# Tuning a nanobody against an ATP-binding protein

The target was an ATP-binding protein, or possibly one domain of it. The site lay where a helix, carrying Val26, Val29 and Val33, ran beside a strand stretching from Gly58 to Ile62.

Target sequence: MEITIGVQHHPRELTLESDQPADEVVAAVQAAVEGRTSTLDLTDTRGRRVVVPAAALGYVEIGAETKGRVGFGQV

The binder was a nanobody whose CDR3 loop paired with that strand through backbone hydrogen bonds.

Starting sequence: QVQLQESGGGLVQSGGSLRLSCAASRNLSDFQAMGWYRQAPGNQRELVASIEKDGSTEYVDSVKGRFTISRDIAENTVYLQMNSLNPEDTAVYYCKGRMLLGPVPIFYWGKGTQVTVSS

A model of the two together, with the target as the first chain:
């Protein structure tokens, strides 16, 4: 599942691939927005950690399941 | 959990019609807006039509008068009626939903459905 995070006042969005269910990602976003956490903290499929301060969240996009494998692992 | 699933794509002759459906796994009233986007090979994904929570609609100029976005709240489904299709309409069509969690917009994408218009 591809996730895109828009960060306020930054020209680049953050994009990561996640194995977490979409509802877990949304729960993390909700906790950050509601002030239960100070950051949105996600780990991608490669084990990389993406940490965004809650006050800096602009938007979040939740992709569908991974599209075909064109561009990954192909000849 | 929110899921969007498109259906109704296929192969159609020029001048023909198709109706796309986007089934949502939750109440459509939870979305601030729903929309259809398309991506032809080699192009960026572009907005085609959108419908706001209040029922107001927007269309890209190239589809005005030919395409109609609508919804059935009881069925949690958004439709795109596509009339007078031409080969330039060939693309993968994606459903997109916009929700708000507090001040933060959350966008959901479907998997897409292929529309192919033959001459």
């Amino acid at each position: 599942m591809e996730i895109t995070i828009g960060v306020q006042h930054h020209p680049r969005e953050l994009t990561l691939e996640s194995d977490q269910p979409a509802d877990e990602v949304v729960a993390a976003v909700q906790a950050a927005v509601e002030g239960r956490t100070s950051t949105l903290d996600l780990t991608d499929t490669r084990g990389r950690r993406v940490v965004v301060p809650a006050a800096a969240l602009g938007y979040v996009e939740i992709g569908a399941e991974t599209k075909g494998r064109v561009g990954f692992g192909q000849v | 959990q929110v899921q969007l699933q498109e259906s109704g794509g296929g192969l159609v002759q020029s001048g023909g019609s198709l109706r796309l459906s986007c089934a949502a796994s939750r109440n459509l009233s939870d979305f601030q807006a729903m929309g259809w986007y398309r991506q032809a090979p080699g192009n960026q994904r572009e907005l085609v039509a959108s419908i706001e929570k209040d029922g107001s609609t927007e269309y890209v100029d190239s589809v005005k008068g030919r395409f109609t976005i609508s919804r059935d709240i009881a069925e949690n489904t958004v439709y795109l009626q596509m009339n007078s299709l031409n080969p330039e309409d060939t693309a993968v069509y994606y459903c997109k939903g916009r929700m708000l969690l507090g001040p933060v917009p959350i966008f959901y994408w479907g998997k897409g459905t292929q529309v192919t218009v033959s001459s």

Residues are numbered sequentially along each chain, without an antibody scheme. Each variant was compared with the parent sequence, meaning the best design up to that point. All structures and binding outcomes here were predicted by a model, not measured.

## I106W

Binder Ile106, which rested against target Val60 and Ile62, became tryptophan. The model suggested that this left affinity far lower than before. The variant could not be placed reliably on the target, perhaps because the indole ring was too bulky to fit beside the paired strands.

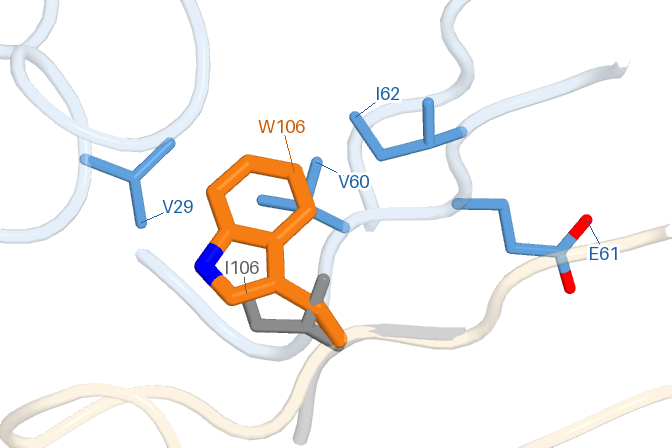
I106W laid onto the parent's pose, with the old side chain gray, the new one orange, and target Val29, Val60 and Ile62 blue. Dashes in these pictures mark polar contacts in a single prediction; the description keeps to bonds found in a majority of the models.

## F107I

Isoleucine replaced binder Phe107, which touched target Tyr59 and Glu61 and made backbone hydrogen bonds with Val60 and Ile62. The predicted verdict was roughly neutral. The Tyr59 contact disappeared while the others held, and binder Gln3 reached target Ala22. The backbone may have mattered more here than the ring. The parent sequence was kept.

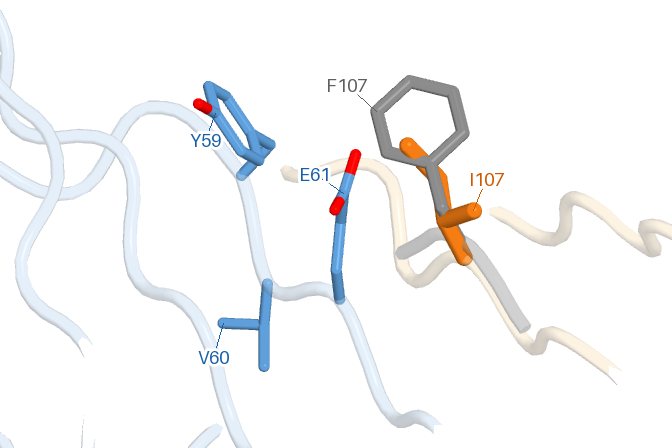
F107I beside target Tyr59, Val60 and Glu61.

## I106M

This variant put methionine in place of binder Ile106, next to target Val60 and Ile62. It was predicted to bind about as well as the parent sequence, and was not adopted. In a shifted pose, methionine kept only Val60, while binder Phe107 gained target Val75 and binder Lys111 lost target Ala64. A flexible hydrophobic chain could apparently be accommodated.

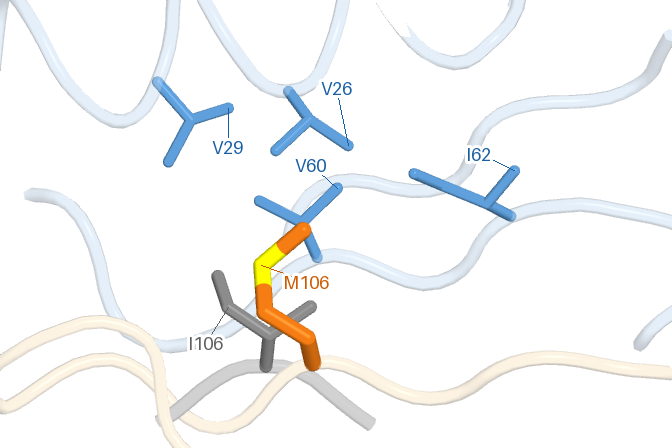
I106M among target Val26, Val29, Val60 and Ile62.

## P103K and V104H

Binder Pro103, which grazed target Val33, became lysine, and binder Val104, which lay against Val33 and Tyr59, became histidine. What the pair did was sharply reduce predicted binding. No dependable pose emerged. Polar groups may have suited this greasy patch poorly, or losing proline may have loosened the loop.

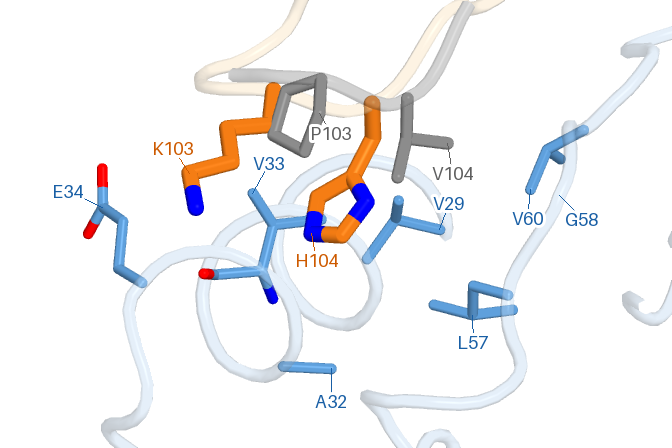
P103K and V104H laid onto the parent's pose, near target Val29, Val33 and Leu57.

## L101I

Binder Leu101, in contact with Val29 and Gln30 on the target helix, became isoleucine. The model put affinity higher than before, and this variant became the parent sequence.

The pose shifted, and Ile101 added target Val26 and Val33 to the old contacts. Binder Gln3 met target Ala22, binder Met99 met target Val26, and binder Arg26 formed a salt bridge with target Asp23. Leucine and isoleucine are the same size, so the gain probably came from shape, with branching nearer the backbone fitting the helix better.

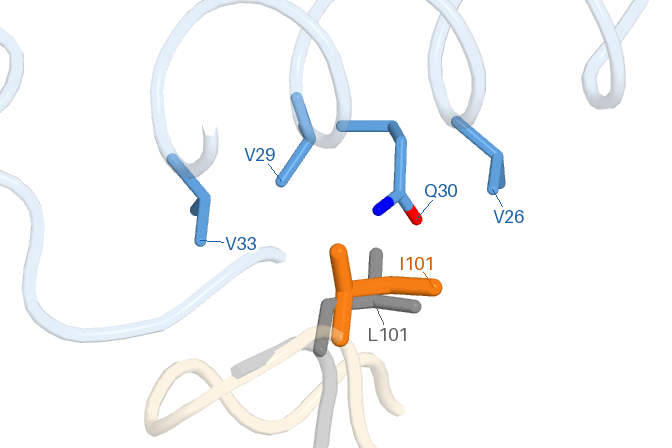
L101I against target Val26, Val29, Gln30 and Val33.

## I106G

Glycine replaced binder Ile106, which now touched target Val29, Val60 and Ile62. The computed verdict was strongly destabilizing for binding, and the model found no trustworthy pose. Removing the side chain probably emptied a hydrophobic space and made the pairing strand more flexible.

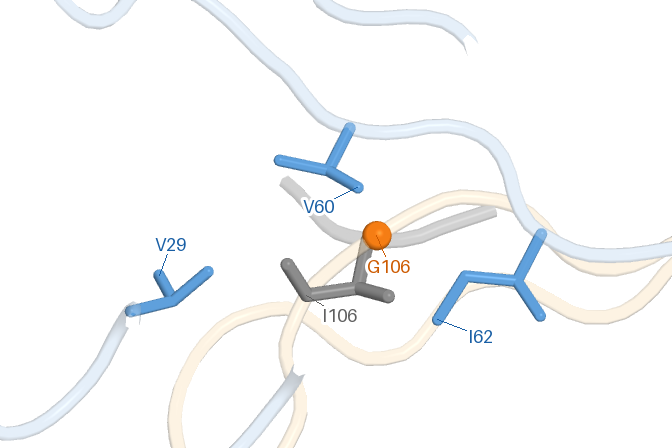
I106G laid onto the parent's pose, with target Val29, Val60 and Ile62.

## M99Q and F107L

Binder Met99, on target Val26, became glutamine, while binder Phe107, on target Tyr59 and Glu61, became leucine. The variant was modelled as neither clearly stronger nor weaker, so the parent sequence stayed. Gln99 only brushed Val26, and Leu107 lost Tyr59 but kept its backbone bonds. Binder Ile106 traded target Val60 for Val26. Intact strand pairing may have cushioned these changes.

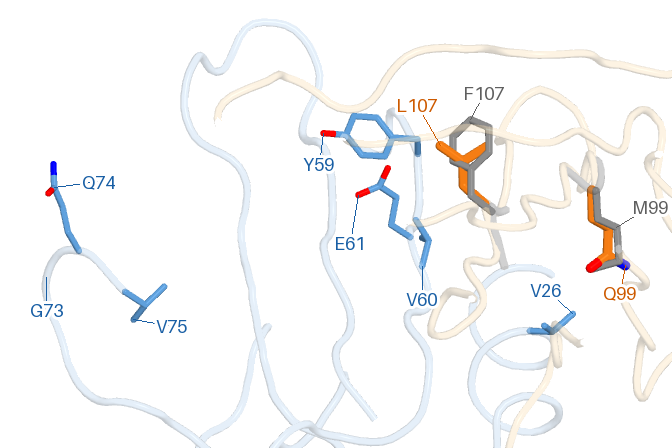
M99Q and F107L with target Val26, Tyr59, Val60 and Glu61.

## P105D

Binder Pro105, which leaned on target Tyr59 and shared a backbone hydrogen bond with Val60, became aspartate. This basically left predicted binding as it was, and the variant was set aside. Asp105 added a backbone bond to target Gly58, plausibly through the amide hydrogen that proline lacks. Losses may have offset this: the Tyr59 contact went, binder Ile101 left target Val26, and binder Trp109 lost a backbone bond to target Ala64.

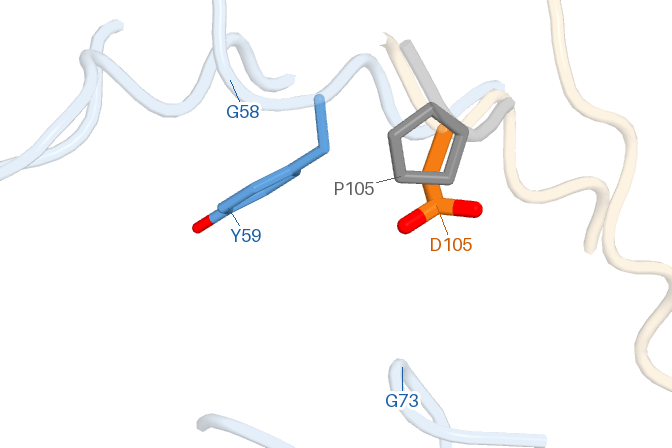
P105D near target Gly58, Tyr59 and Gly73.

## I106M with Ile101 in place

Methionine again replaced binder Ile106, this time seated against target Val29, Val60 and Ile62. The model suggested lower affinity than before. Methionine kept all three partners, but the helix contacts of binder Gln3, Arg26 and Met99 vanished. The longer chain may have suited the newer pose less well, a reminder that a substitution's effect can depend on its background.

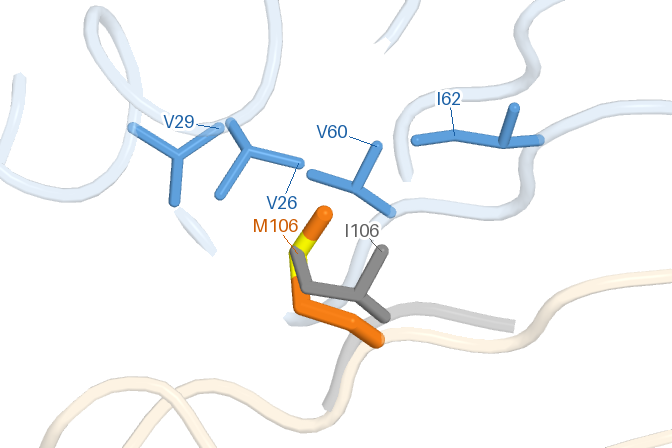
I106M with target Val26, Val29, Val60 and Ile62.

## R26S

Binder Arg26 in CDR1, salt-bridged to target Asp23, became serine. The prediction came out about neutral, leaving the parent sequence unchanged. Serine made no lasting contact, and binder Gln3, Met99 and Ile101 lost some helix packing, though binder Gln1 gained a hydrogen bond to Asp23. The bridge was probably worth little, as is common where water competes for the charges.

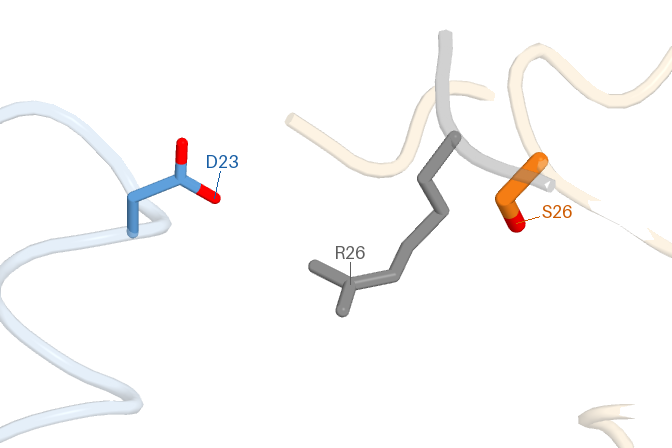
R26S near target Asp23.

## I106T and F107M

Threonine replaced binder Ile106, on target Val29, Val60 and Ile62, and methionine replaced binder Phe107, on Tyr59 and Glu61. The variant was predicted to be much the weaker binder, with no reliable placement. Since position 107 had tolerated other hydrophobic residues, a hydroxyl at 106 was the likelier cause, although neither substitution was tested alone.

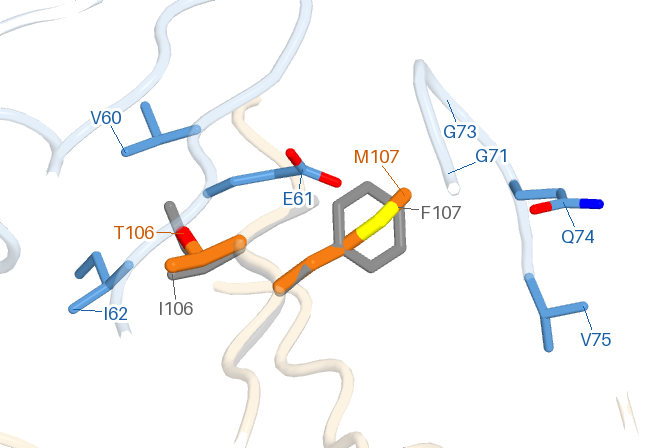
I106T and F107M laid onto the parent's pose, by target Val60, Glu61 and Ile62.

## M99F

Binder Met99, which touched target Val26, became phenylalanine. The effect was to boost predicted binding, and the substitution joined the parent sequence. Phe99 still lay on Val26, while binder Arg26 lost its salt bridge and binder Ile106 lost target Ile62. A rigid ring may have covered the valine better, but the contacts alone did not explain the gain.

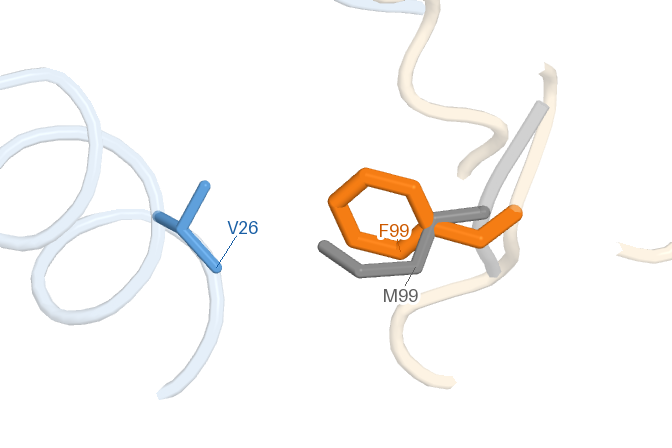
M99F against target Val26.

## V104M and I106F

Binder Val104, on target Val29, Val33 and Tyr59, became methionine, and binder Ile106, on Val29 and Val60, became phenylalanine. The model placed affinity far below the parent's. Met104 added target Leu57, Gly58 and Val60, and Phe106 touched Val26, Val60 and Ile62. However, the pose moved, and binder Phe99 and Ile101 both lost target Val26. The extra bulk seemed to buy new contacts at the expense of fit.

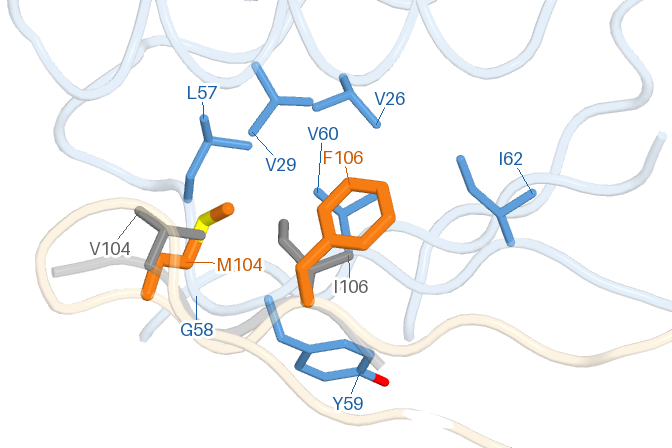
V104M and I106F among target Val26, Val29, Leu57, Val60 and Ile62.

## V104Y and F107Q

Tyrosine replaced binder Val104, beside target Val29, Val33 and Tyr59, and glutamine replaced binder Phe107, beside Tyr59 and Glu61. The pair was computed to be heavily destabilizing for binding, and the pose became uncertain. Crowding at 104, lost hydrophobic surface at 107, or both could have been responsible.

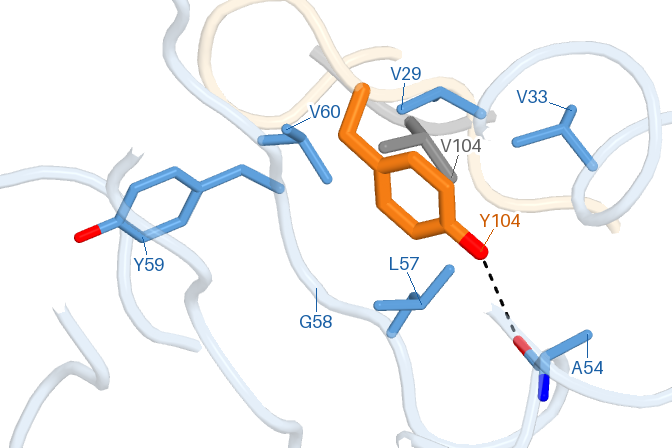
V104Y with target Val29, Val33, Leu57 and Tyr59.

## G102I and F107Y

Binder Gly102, just within reach of target Val33, became isoleucine, and binder Phe107, against target Tyr59 and Glu61, became tyrosine. This variant was expected to be a far weaker binder, and it had no convincing pose. The loop may have needed glycine's backbone freedom, though the new hydroxyl could not be ruled out.

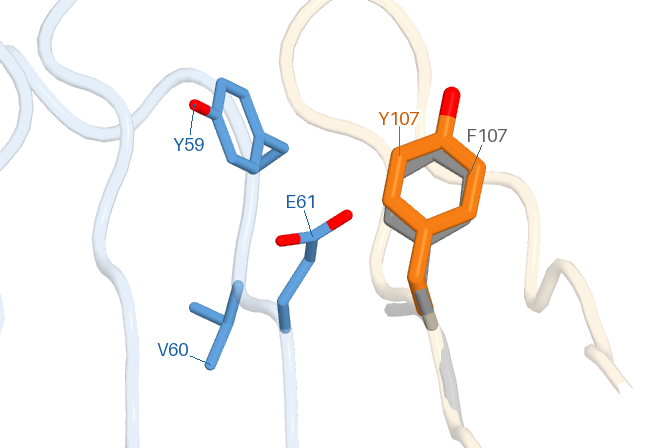
F107Y laid onto the parent's pose, beside target Tyr59, Val60 and Glu61.

## I101K

Binder Ile101, resting on target Val26, Val29 and Gln30, became lysine. What this did was reduce predicted binding. Lysine held no stable contact, and the pose shifted. Binder Phe99 lost target Val26, binder Val104 gained Leu57, and binder Ile106 exchanged Val60 for Val33 and Ile62. The helix's valines probably offered a charged side chain nothing to pair with.

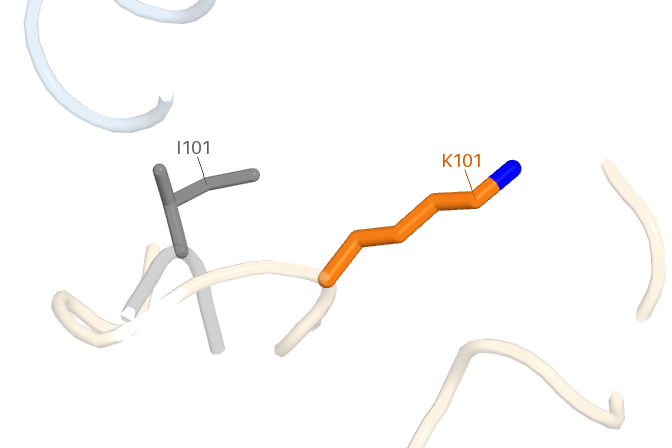
I101K with the old binder laid onto the new pose and no target residue close enough to draw.

## G102D

Aspartate replaced binder Gly102, which skimmed target Val33. The model suggested much lower affinity. Asp102 also only skimmed Val33, and binder Ile101 lost target Val26. Such small contact changes hardly explained the drop, but loop strain or a charge near the hydrophobic helix face might have.

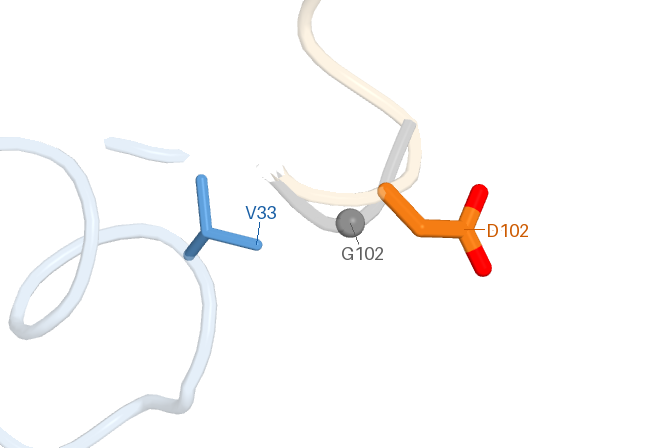
G102D near target Val33.

## P105D and Y108R

Binder Pro105, on target Tyr59 and backbone-bonded to Val60, became aspartate, while binder Tyr108, on target Val26 and Ile62, became arginine. The predicted verdict was stabilizing for binding, and both substitutions entered the parent sequence.

Asp105 bonded to the backbones of target Gly58 and Val60 and kept Tyr59. Arg108 stayed on Ile62, hydrogen-bonded to the backbone of target Gly63 and formed a salt bridge with Glu65. Binder Val2 also gained target Ala22 and Val26, and binder Val104 gained Leu57. Arginine's long stem and charged tip plausibly suited the border between hydrophobic and acidic surface. P105D alone had been neutral in an earlier parent, but Y108R was never isolated, so the credit belonged to the pair.

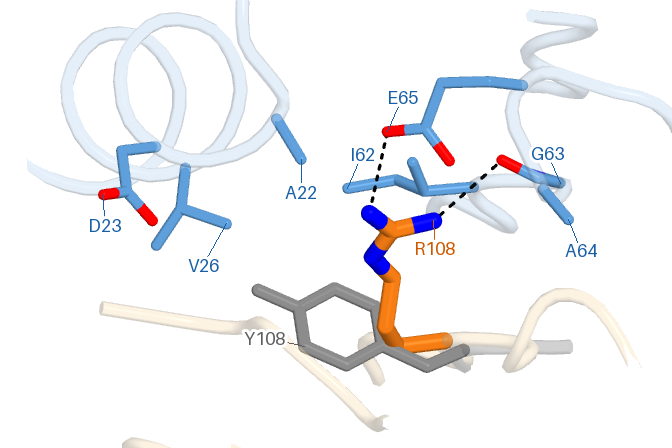
Y108R with target Val26, Ile62, Gly63 and Glu65.

## F99Y

Binder Phe99, lying on target Val26, became tyrosine. The variant was modelled as by far the weaker binder. Tyr99 scarcely reached Val26, and the pose shifted. Binder Val2 lost target Ala22 and Asp23, although binder Gln1 picked up Asp23 and binder Trp109 picked up Ala64. Polar glutamine had been tolerated here alongside F107L, so the likely trouble was finding room for a hydroxyl on a rigid ring.

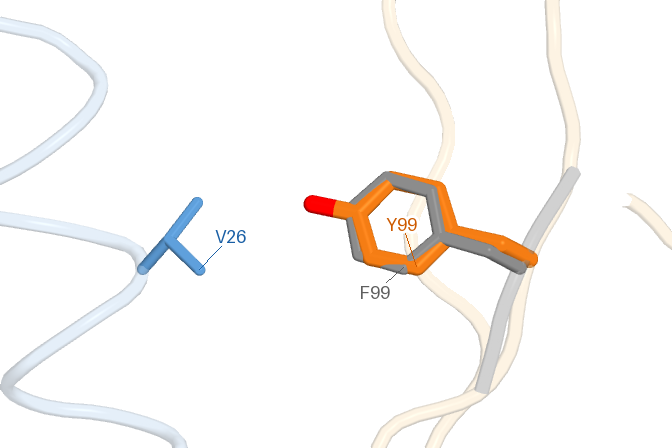
F99Y beside target Val26.

## The final design and what the target wants

The best design carried M99F, L101I, P105D and Y108R. It was predicted to bind far better than the starting nanobody, with a confidently modelled interface.

Final sequence: QVQLQESGGGLVQSGGSLRLSCAASRNLSDFQAMGWYRQAPGNQRELVASIEKDGSTEYVDSVKGRFTISRDIAENTVYLQMNSLNPEDTAVYYCKGRFLIGPVDIFRWGKGTQVTVSS

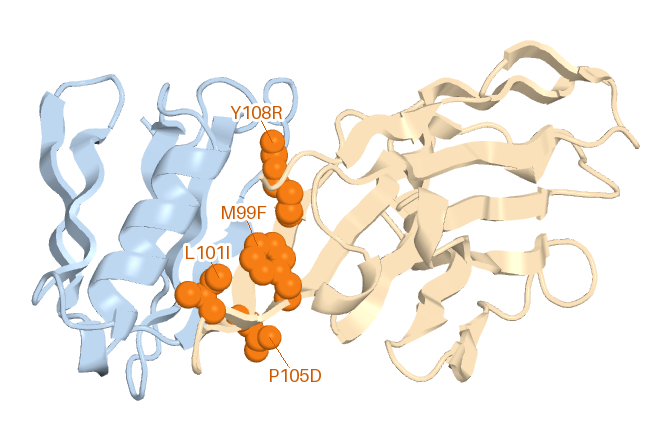
The final complex, with the target pale blue, the binder pale orange and the side chains that differ from the start as orange spheres.

The predictions favored a binder that paired its backbone at 105, 107 and 109 with the target strand while covering the helix valines with well-fitted hydrophobic side chains. That meant phenylalanine at 99, isoleucine at 101 and 106, and valine at 104, with glycine retained at 102. Position 107 accepted isoleucine or leucine as well as phenylalanine. Aspartate at 105 and arginine at 108 were favored together, adding polar contacts at both ends of the target strand, whereas the salt bridge from binder Arg26 appeared dispensable.

The predictions argued against lysine at 101, aspartate at 102, tyrosine at 99, and either great bulk or no side chain at 106. Larger residues at 104 also fared badly, although they were only tried alongside other substitutions. On this surface, a close match in shape seemed to count for more than extra contacts.